Side-chain changes in a minibinder against a Pasteurellaceae immunity protein

A leucine sits at the end of a helix on immunity protein 8 of a Pasteurellaceae polymorphic toxin system, a hydrophobic side chain in a site otherwise rich in aspartates. This protein is the target, and the binder is a 72-residue minibinder.

Target sequence: MLIFAELKRIDFNGYILNKDEAQIAILNSSYFISLCLSIGEKGKEGADFFNVDIFNTGWVREKKMVFGGNSFIFDDFDDFDDIEKYIKEFIGSIYGDSWSDVLIKLRRYFLWEYEDYQCID

Starting binder sequence: VSKQTPAEIAALTPQERRDTIAKTKHKIKVAEEGISATKNDGTASKADVAAFLQRAYEMRRPLKTLLAMLQQ

The predicted pose of the binder on its target:
């Protein structure tokens, strides 16, 4: 009786406002995209909200230091659909005996909406 | 890059083919918008412009080939 996480929706919550802008951004040598992920239980309605940042190695070189919590490096991608697929598949591999167990695992990688209330600011 | 095999293309239903054509055209349009914006950006360095354009052309080329195959 395993419960699997499922990505329900991706929204954009930084200066990149939509998927077309994201598609153009990832073609740059340096990019940064802030995402809001709606993640819920596979086969059920409802979701919790999580924040994650994605960027490439060029962005890291520009900043010289990047806090790595709740972020992923996607390098050498030229189609945002492929990035979405990677995120969806990664989330779909996360499971547990209850939603509480799954949520603990999700919080290792993603900033939960109610984690310190930082994602609201 | 999105890649489809000839077998996958041949297996598309008429509706799936129409949807794939529309999606492919949209991706080409977005690439062309990015190319135009980058060429018109007077604040970008020559190196950044060249790198972007190279990646944009490399992304667009297989999409145009796929579109031609879909529209035979």
């Amino acid at each position: 009786m395993l419960i699997f996480a499922e990505l329900k929706r991706i929204d954009f919550n930084g200066y990149i406002l939509n998927k077309d802008e994201a598609q153009i951004a990832i073609l740059n040598s340096s990019y940064f995209i802030s995402l809001c992920l709606s993640i819920g239980e596979k086969g059920k309605e409802g979701a919790d909200f999580f924040n994650v940042d994605i960027f490439n190695t060029g962005w890291v070189r520009e900043k010289k230091m990047v806090f790595g919590g709740n972020s992923f490096i996607f390098d050498d991608f030229d189609d945002f659909d492929d990035i979405e697929k990677y995120i969806k598949e990664f989330i779909g591999s996360i499971y547990g005996d209850s939603w509480s167990d799954v949520l603990i695992k999700l919080r290792r990688y993603f900033l939960w909406e109610y984690e310190d209330y930082q994602c609201i600011d | 890059v999105s890649k489809q095999t000839p077998a996958e293309i041949a297996a598309l239903t008429p509706q799936e083919r129409r949807d794939t054509i529309a999606k492919t055209k949209h991706k080409i349009k977005v690439a062309e918008e990015g190319i135009s914006a980058t060429k018109n950006d007077g604040t970008a360095s020559k190196a950044d412009v060249a790198a972007f354009l190279q990646r944009a052309y490399e992304m667009r080329r297989p999409l145009k080939t796929l579109l031609a195959m879909l529209q035979q």

All structures here, and all judgments of whether a change helps, harms or preserves binding, are computed rather than measured. Each variant is made from the best design so far, the incumbent, and compared with it.

In the starting model, binder Phe52 rests against that leucine, target Leu27, and its neighbours Ile24 and Asn28. Binder Val30 meets target Asp20, Gln23 and Ile24, while binder Met59 lies against target Gln23 and Asp78. Binder Arg55 leans on target Leu27, hydrogen bonds to the target backbone at Leu27 and Phe77, and forms a salt bridge with target Asp76. Binder His26 hydrogen bonds to target Asp20. Binder Lys23 and Lys27 both pair with target Asp81, the latter also with target Asp79.

The first variant changes Val30 to Leu and Phe52 to Tyr, and is predicted to be a far worse binder. No reliable placement on the target emerges, so only the old contacts offer clues. These two binder residues approach target Ile24 from the second and third helices. An extra carbon and a polar hydroxyl may disturb a close fit, but their effects cannot be separated.

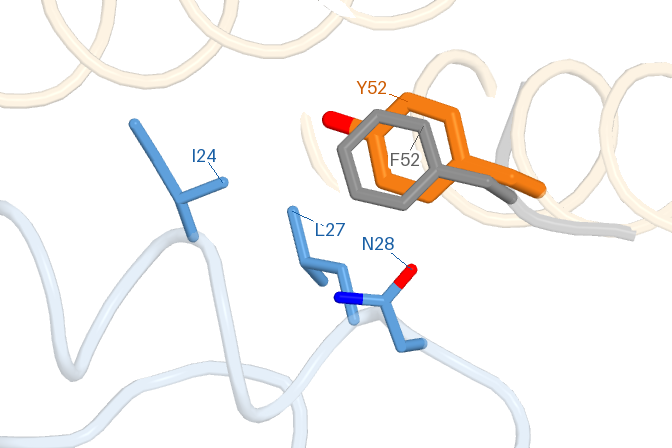
Phe52 to Tyr, overlaid on the earlier pose, with the old side chain gray, the new one orange, and target Ile24, Leu27 and Asn28 blue. Only one of the repeated predictions is pictured each time, with dashes for its possible hydrogen bonds; the text goes by what most predictions agree on, which may be fewer bonds.

Changing Val1 to Ser and Val49 to Ala is predicted to enhance affinity relative to the incumbent. Binder Val1 makes a backbone hydrogen bond to target Asp78, whereas the serine only grazes target Asp79 and Asp82. Binder position 49, in the third helix, has no lasting contact either way. The contacts do not explain the gain. Both changes are carried forward.

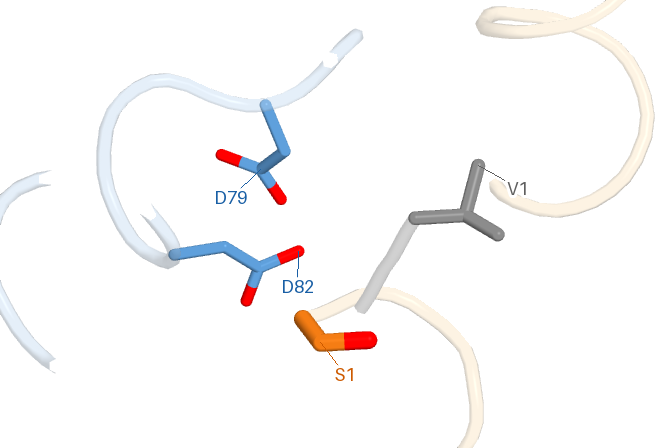
Val1 to Ser near target Asp79 and Asp82, with the old binder overlaid on the new pose.

With Arg55 to Pro, Ala56 to Ser and Met59 to Gln, modelled binding drops sharply, and the binder's placement becomes uncertain. Proline cannot reproduce the arginine's salt bridge or hydrogen bonds, and it tends to disrupt helices. The other changes add polarity where the alanine skims target Leu27 and the methionine meets target Gln23 and Asp78. Any of them could contribute.

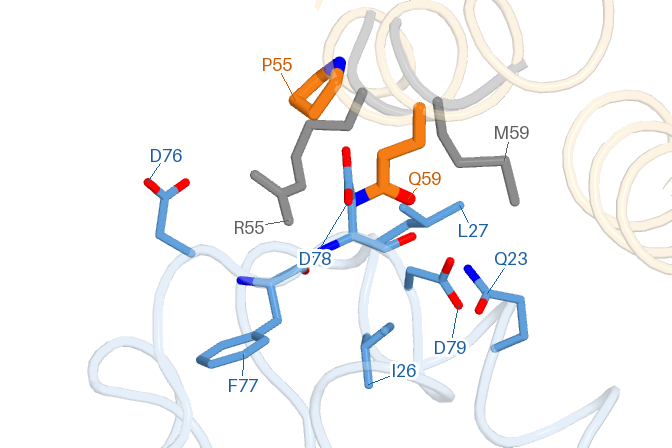
Arg55 to Pro and Met59 to Gln, overlaid on the earlier pose, near target Gln23, Leu27, Asp76, Phe77 and Asp78.

The variant with Val30 to Leu and Phe52 to Leu is computed to be a much worse binder than the incumbent. It yields no dependable complex. Both side chains remain hydrophobic, which suggests that the surface around target Ile24 asks for a particular shape as well. Leucine reaches farther than valine and lacks the broad, flat face of phenylalanine.

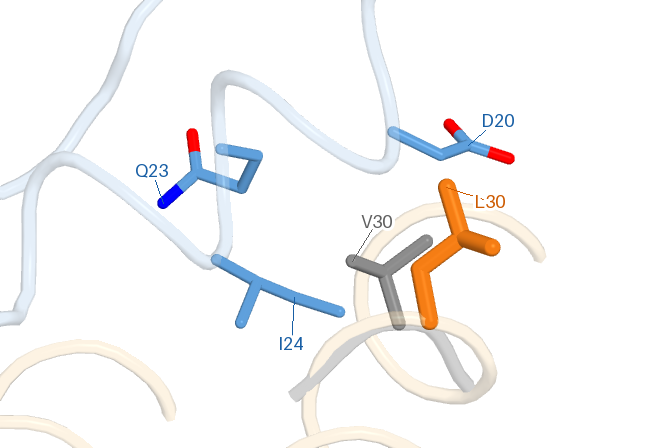
Val30 to Leu, overlaid on the earlier pose, beside target Asp20, Gln23 and Ile24.

For Lys23 to Gln, His26 to Phe and Arg55 to Met, the computed verdict is a large loss. The model settles on no clear arrangement. Together these changes remove the charges that pair with target Asp81 and Asp76 and the group that hydrogen bonds to target Asp20, plausibly leaving an acidic surface short of partners.

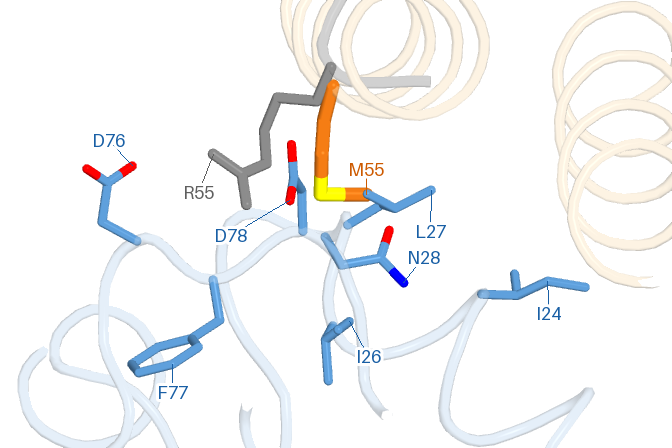
Arg55 to Met, overlaid on the earlier pose, near target Leu27, Asp76, Phe77 and Asp78.

Modelling Ser1 to Arg suggests essentially unchanged binding. In place of the serine's light touch, the arginine makes a salt bridge with target Asp78 and a backbone hydrogen bond to target Asp82. At a flexible chain end, the cost of ordering a long side chain and displacing water may cancel what such contacts offer. The incumbent keeps Ser1.

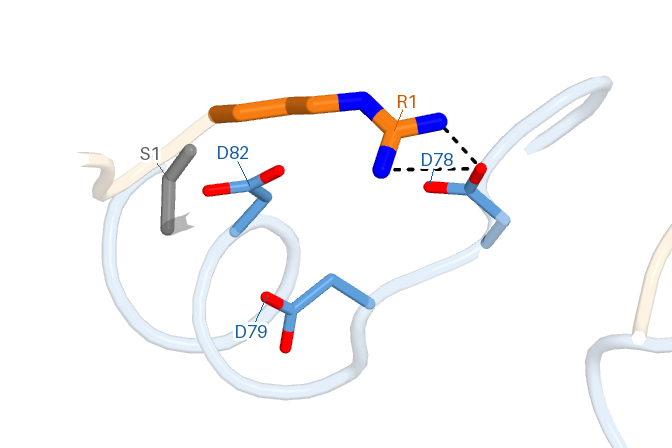
Ser1 to Arg with target Asp78, Asp79 and Asp82.

Next come Lys23 to Tyr, His26 to Lys and Arg55 to Ile, giving what is expected to be a far worse binder. Its position on the target is unresolved. Tyrosine and isoleucine cannot keep the salt bridges to target Asp81 and Asp76. The new lysine might in principle pair with target Asp20, but any such benefit fails to rescue the combination.

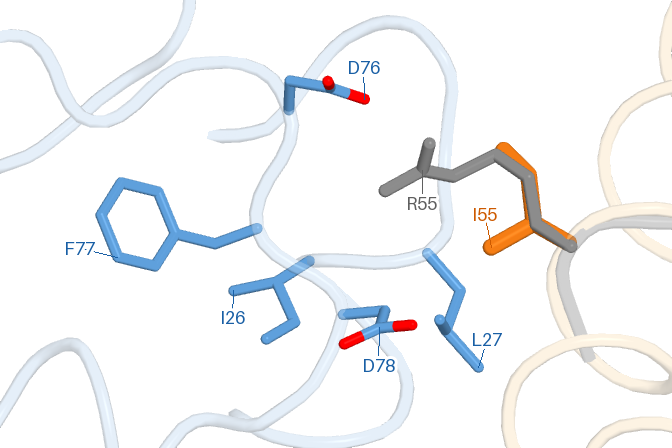
Arg55 to Ile, overlaid on the earlier pose, near target Leu27, Asp76, Phe77 and Asp78.

Phe52 to Val, compared with the incumbent, is predicted to reduce affinity greatly. Here a single change is enough to leave the model without a credible complex. The phenylalanine ring spans target Ile24, Leu27 and Asn28, and a short, branched valine probably cannot cover the same patch.

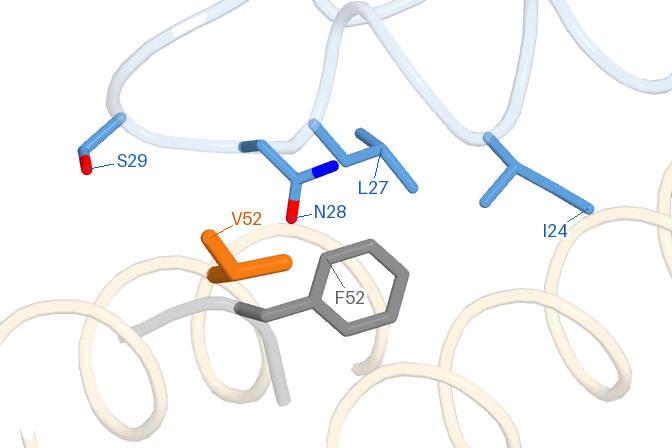
Phe52 to Val with target Ile24, Leu27, Asn28 and Ser29.

Given Lys27 to Met, Arg55 to Lys and Met59 to Leu, predicted binding falls steeply, with no trustworthy placement. Binder position 27 loses the charge that engages target Asp79 and Asp81. Lysine at 55 stays positive but lacks arginine's forked array of hydrogen bond donors, and leucine at 59 presents a different shape to target Gln23 and Asp78. The blame cannot be divided among them.

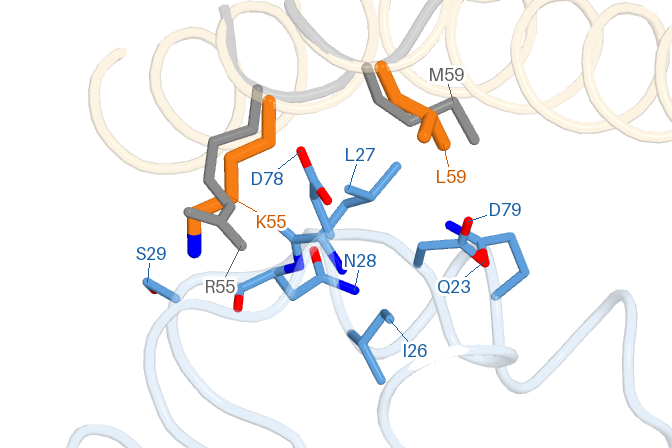
Arg55 to Lys and Met59 to Leu, overlaid on the earlier pose, near target Gln23, Leu27, Asp78 and Asp79.

The Asp48 to His variant is modelled as a much worse binder than the incumbent. The aspartate, on the binder's third helix, only brushes target Ser29, yet with histidine there the complex is no longer well defined. So faint a contact does not account for the loss, and it shows that a peripheral residue is not automatically free to vary.

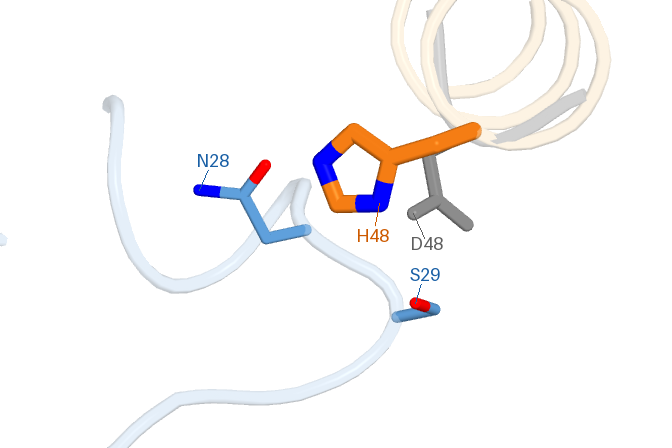
Asp48 to His, overlaid on the earlier pose, beside target Asn28 and Ser29.

For Met59 to Tyr, the predicted verdict is a large gain. The tyrosine keeps the methionine's contacts with target Gln23 and Asp78 and extends to target Leu27 and Asp79. Its broad ring probably fills the space between the target's helix and acidic loop more completely, while its hydroxyl suits the polar surroundings. Nearby, binder Arg55 gives up its salt bridge with target Asp76 and gains a hydrogen bond to the backbone of target Ile26. This variant becomes the incumbent.

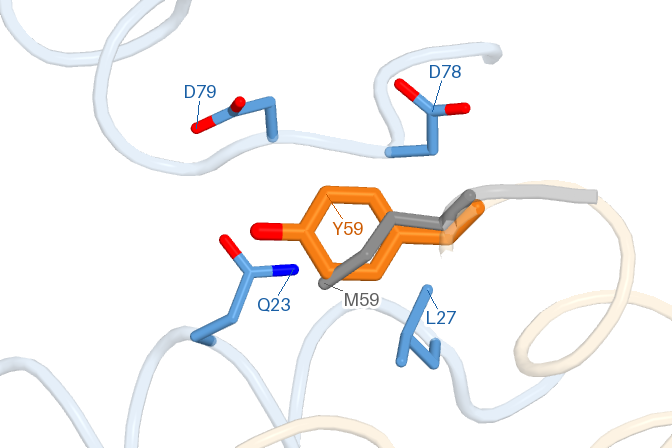
Met59 to Tyr with target Gln23, Leu27, Asp78 and Asp79.

Modelling Ala44 to Lys, Gln54 to Thr and Pro62 to Gln suggests better binding. From a binder loop where alanine has no regular partner, the lysine hydrogen bonds to target Asn28. Binder positions 54 and 62 make no persistent contact before or after, though replacing a proline may steady the third helix. Elsewhere, binder Ser2 gains a backbone hydrogen bond to target Asp79, and binder Arg55 trades its bonds to the backbone of target Ile26 and Leu27 for a salt bridge with target Asp78. The credit belongs to the set, and all three changes are carried forward.

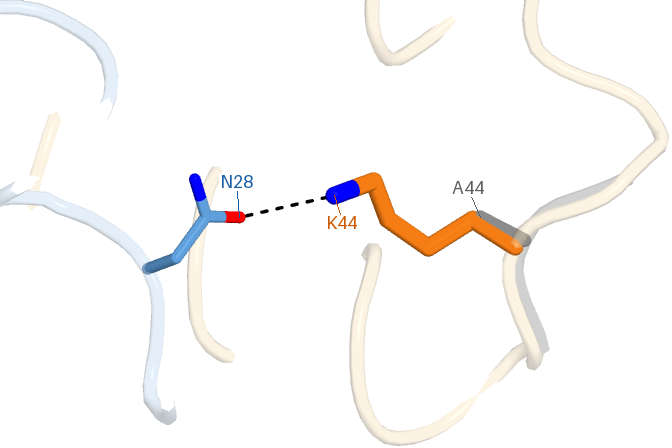
Ala44 to Lys with target Asn28.

Ser1 to Thr is predicted to be a neutral change. Both small hydroxyl side chains sit at the fringe of target Asp79, Asp81 and Asp82, and the added methyl group appears to find nothing to do. The serine stays.

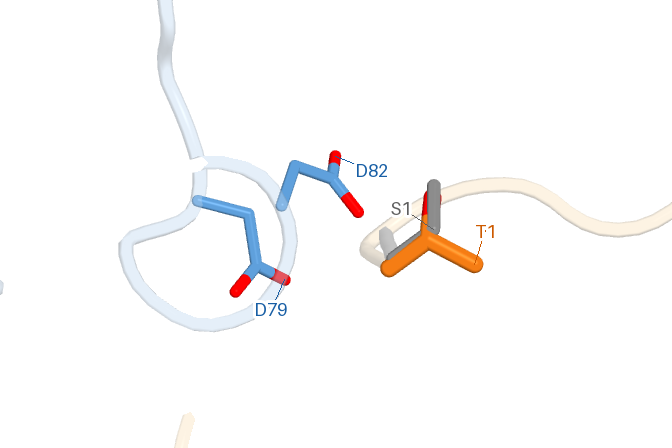
Ser1 to Thr with target Asp79 and Asp82.

Val30 to Thr with Asp48 to Glu is expected to roughly preserve the incumbent's affinity. Threonine has nearly the shape of valine and keeps its contacts with target Asp20, Gln23 and Ile24, so size may matter more than strict hydrophobicity at this partly polar spot. Glutamate loses the faint contact with target Ser29 but, unlike the earlier histidine, retains the negative charge, which may be why it is tolerated. Neither change is kept.

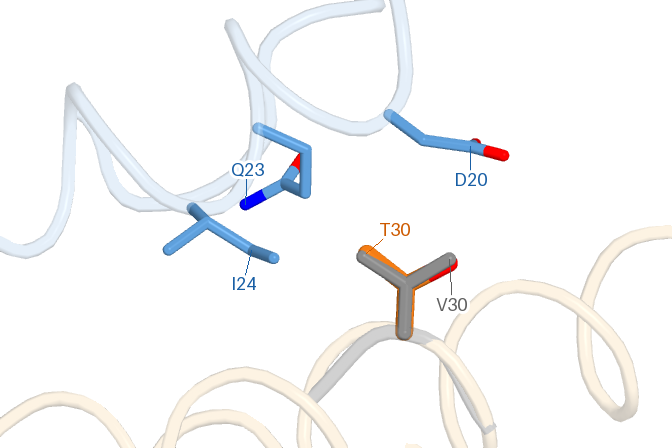
Val30 to Thr with target Asp20, Gln23 and Ile24.

With Gly34 to Phe and Phe52 to Tyr, computed binding drops a long way. The glycine scarcely reaches target Ile24, whereas the new ring covers target Ile24 and Leu27. Binder Tyr52 loses those same partners and keeps only target Asn28, as though the rings compete for one patch. Binder Val30 also parts from target Gln23, and binder Lys44 loses its bond to target Asn28. New contacts from binder Ser1, Ser2 and Arg55 do not compensate.

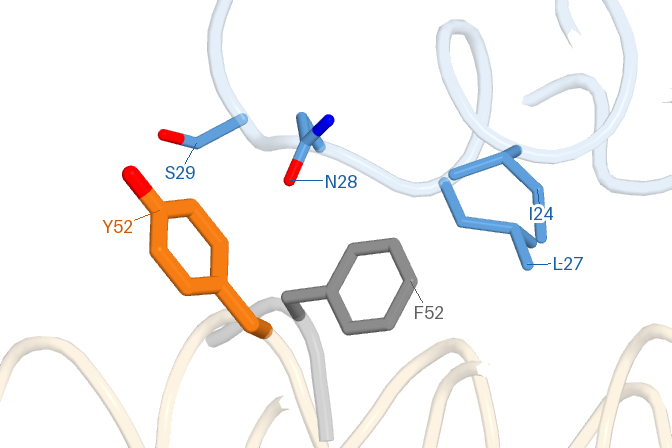
Phe52 to Tyr with target Ile24, Leu27, Asn28 and Ser29.

The variant with Lys27 to His, Val30 to Ile and Tyr59 to Phe is predicted to be a far worse binder than the incumbent. Histidine forfeits the salt bridges to target Asp79 and Asp81. Isoleucine, although larger than valine, loses contact with target Ile24. Phenylalanine no longer reaches target Leu27 and lacks the hydroxyl for the hydrogen bond that the incumbent's Tyr59 now makes to target Gln23. Each change gives something up, and a regained bond from binder Arg55 to the backbone of target Leu27 does not offset the losses.

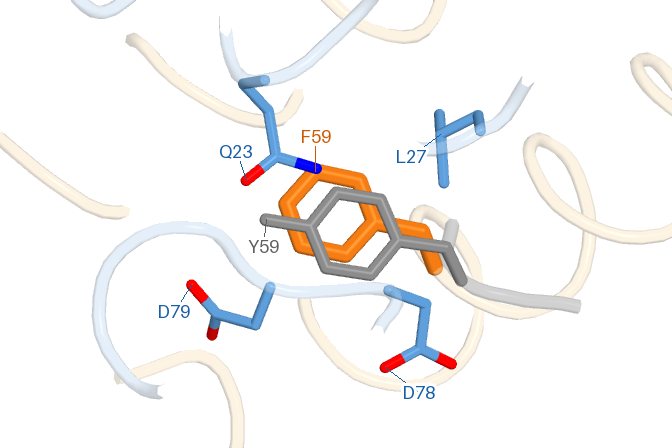
Tyr59 to Phe with target Gln23, Leu27, Asp78 and Asp79.

For Phe52 to Ile and Tyr59 to Phe, the computed verdict is a loss. The isoleucine holds target Asn28 but lets go of target Ile24 and Leu27. Binder Phe59 again lacks both the contact with target Leu27 and the hydrogen bond to target Gln23, and binder Lys44 loses its bond to target Asn28. Both changed positions withdraw from the target's leucine, which is a likely reason for the decline.

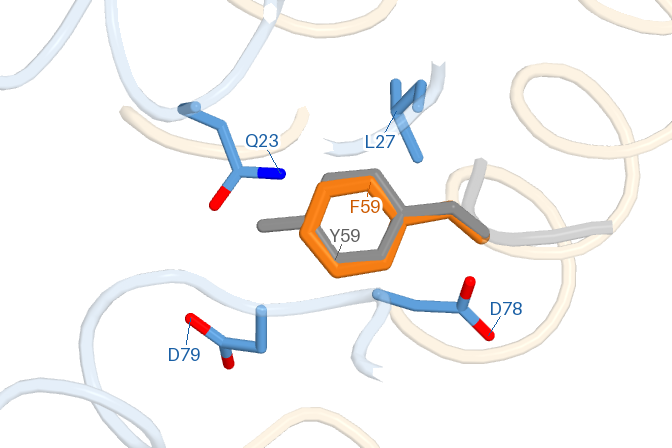
Tyr59 to Phe beside target Gln23, Leu27, Asp78 and Asp79.

The best design of the series carries Val1 to Ser, Ala44 to Lys, Val49 to Ala, Gln54 to Thr, Met59 to Tyr and Pro62 to Gln. It is predicted to bind far better than the start, and its interface is modelled with confidence.

Final binder sequence: SSKQTPAEIAALTPQERRDTIAKTKHKIKVAEEGISATKNDGTKSKADAAAFLTRAYEYRRQLKTLLAMLQQ

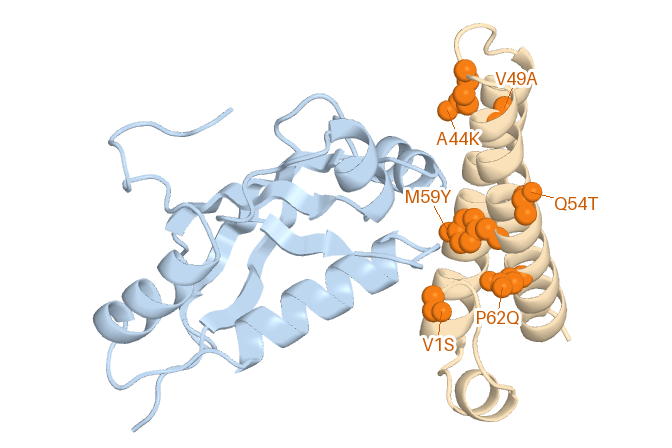
The whole final complex, with the target pale blue, the binder pale orange, and side chains that differ from the start as orange spheres.

Against this target, the predictions favor aromatic cover for its Leu27 and the surrounding surface. That means phenylalanine at binder position 52, reaching across to target Ile24, and tyrosine at binder position 59, bridging the target's helix and acidic loop while hydrogen bonding to its Gln23. Beside them, binder position 30 suits a small, branched side chain such as valine or threonine.

Around this core, the predictions favor partners for the target's aspartates: binder Lys23, His26, Lys27 and Arg55, although these are only ever replaced in combinations. Binder Lys44, which reaches target Asn28, belongs to a favorable set of changes. Binder position 48 appears to prefer an acidic side chain, while position 1 accepts serine, threonine or arginine about equally. The predictions disfavor shrinking binder Phe52 or placing histidine at 48, along with combinations that enlarge position 30, crowd a ring in at 34, put proline at 55, or strip away the positive charges facing the target's acidic residues.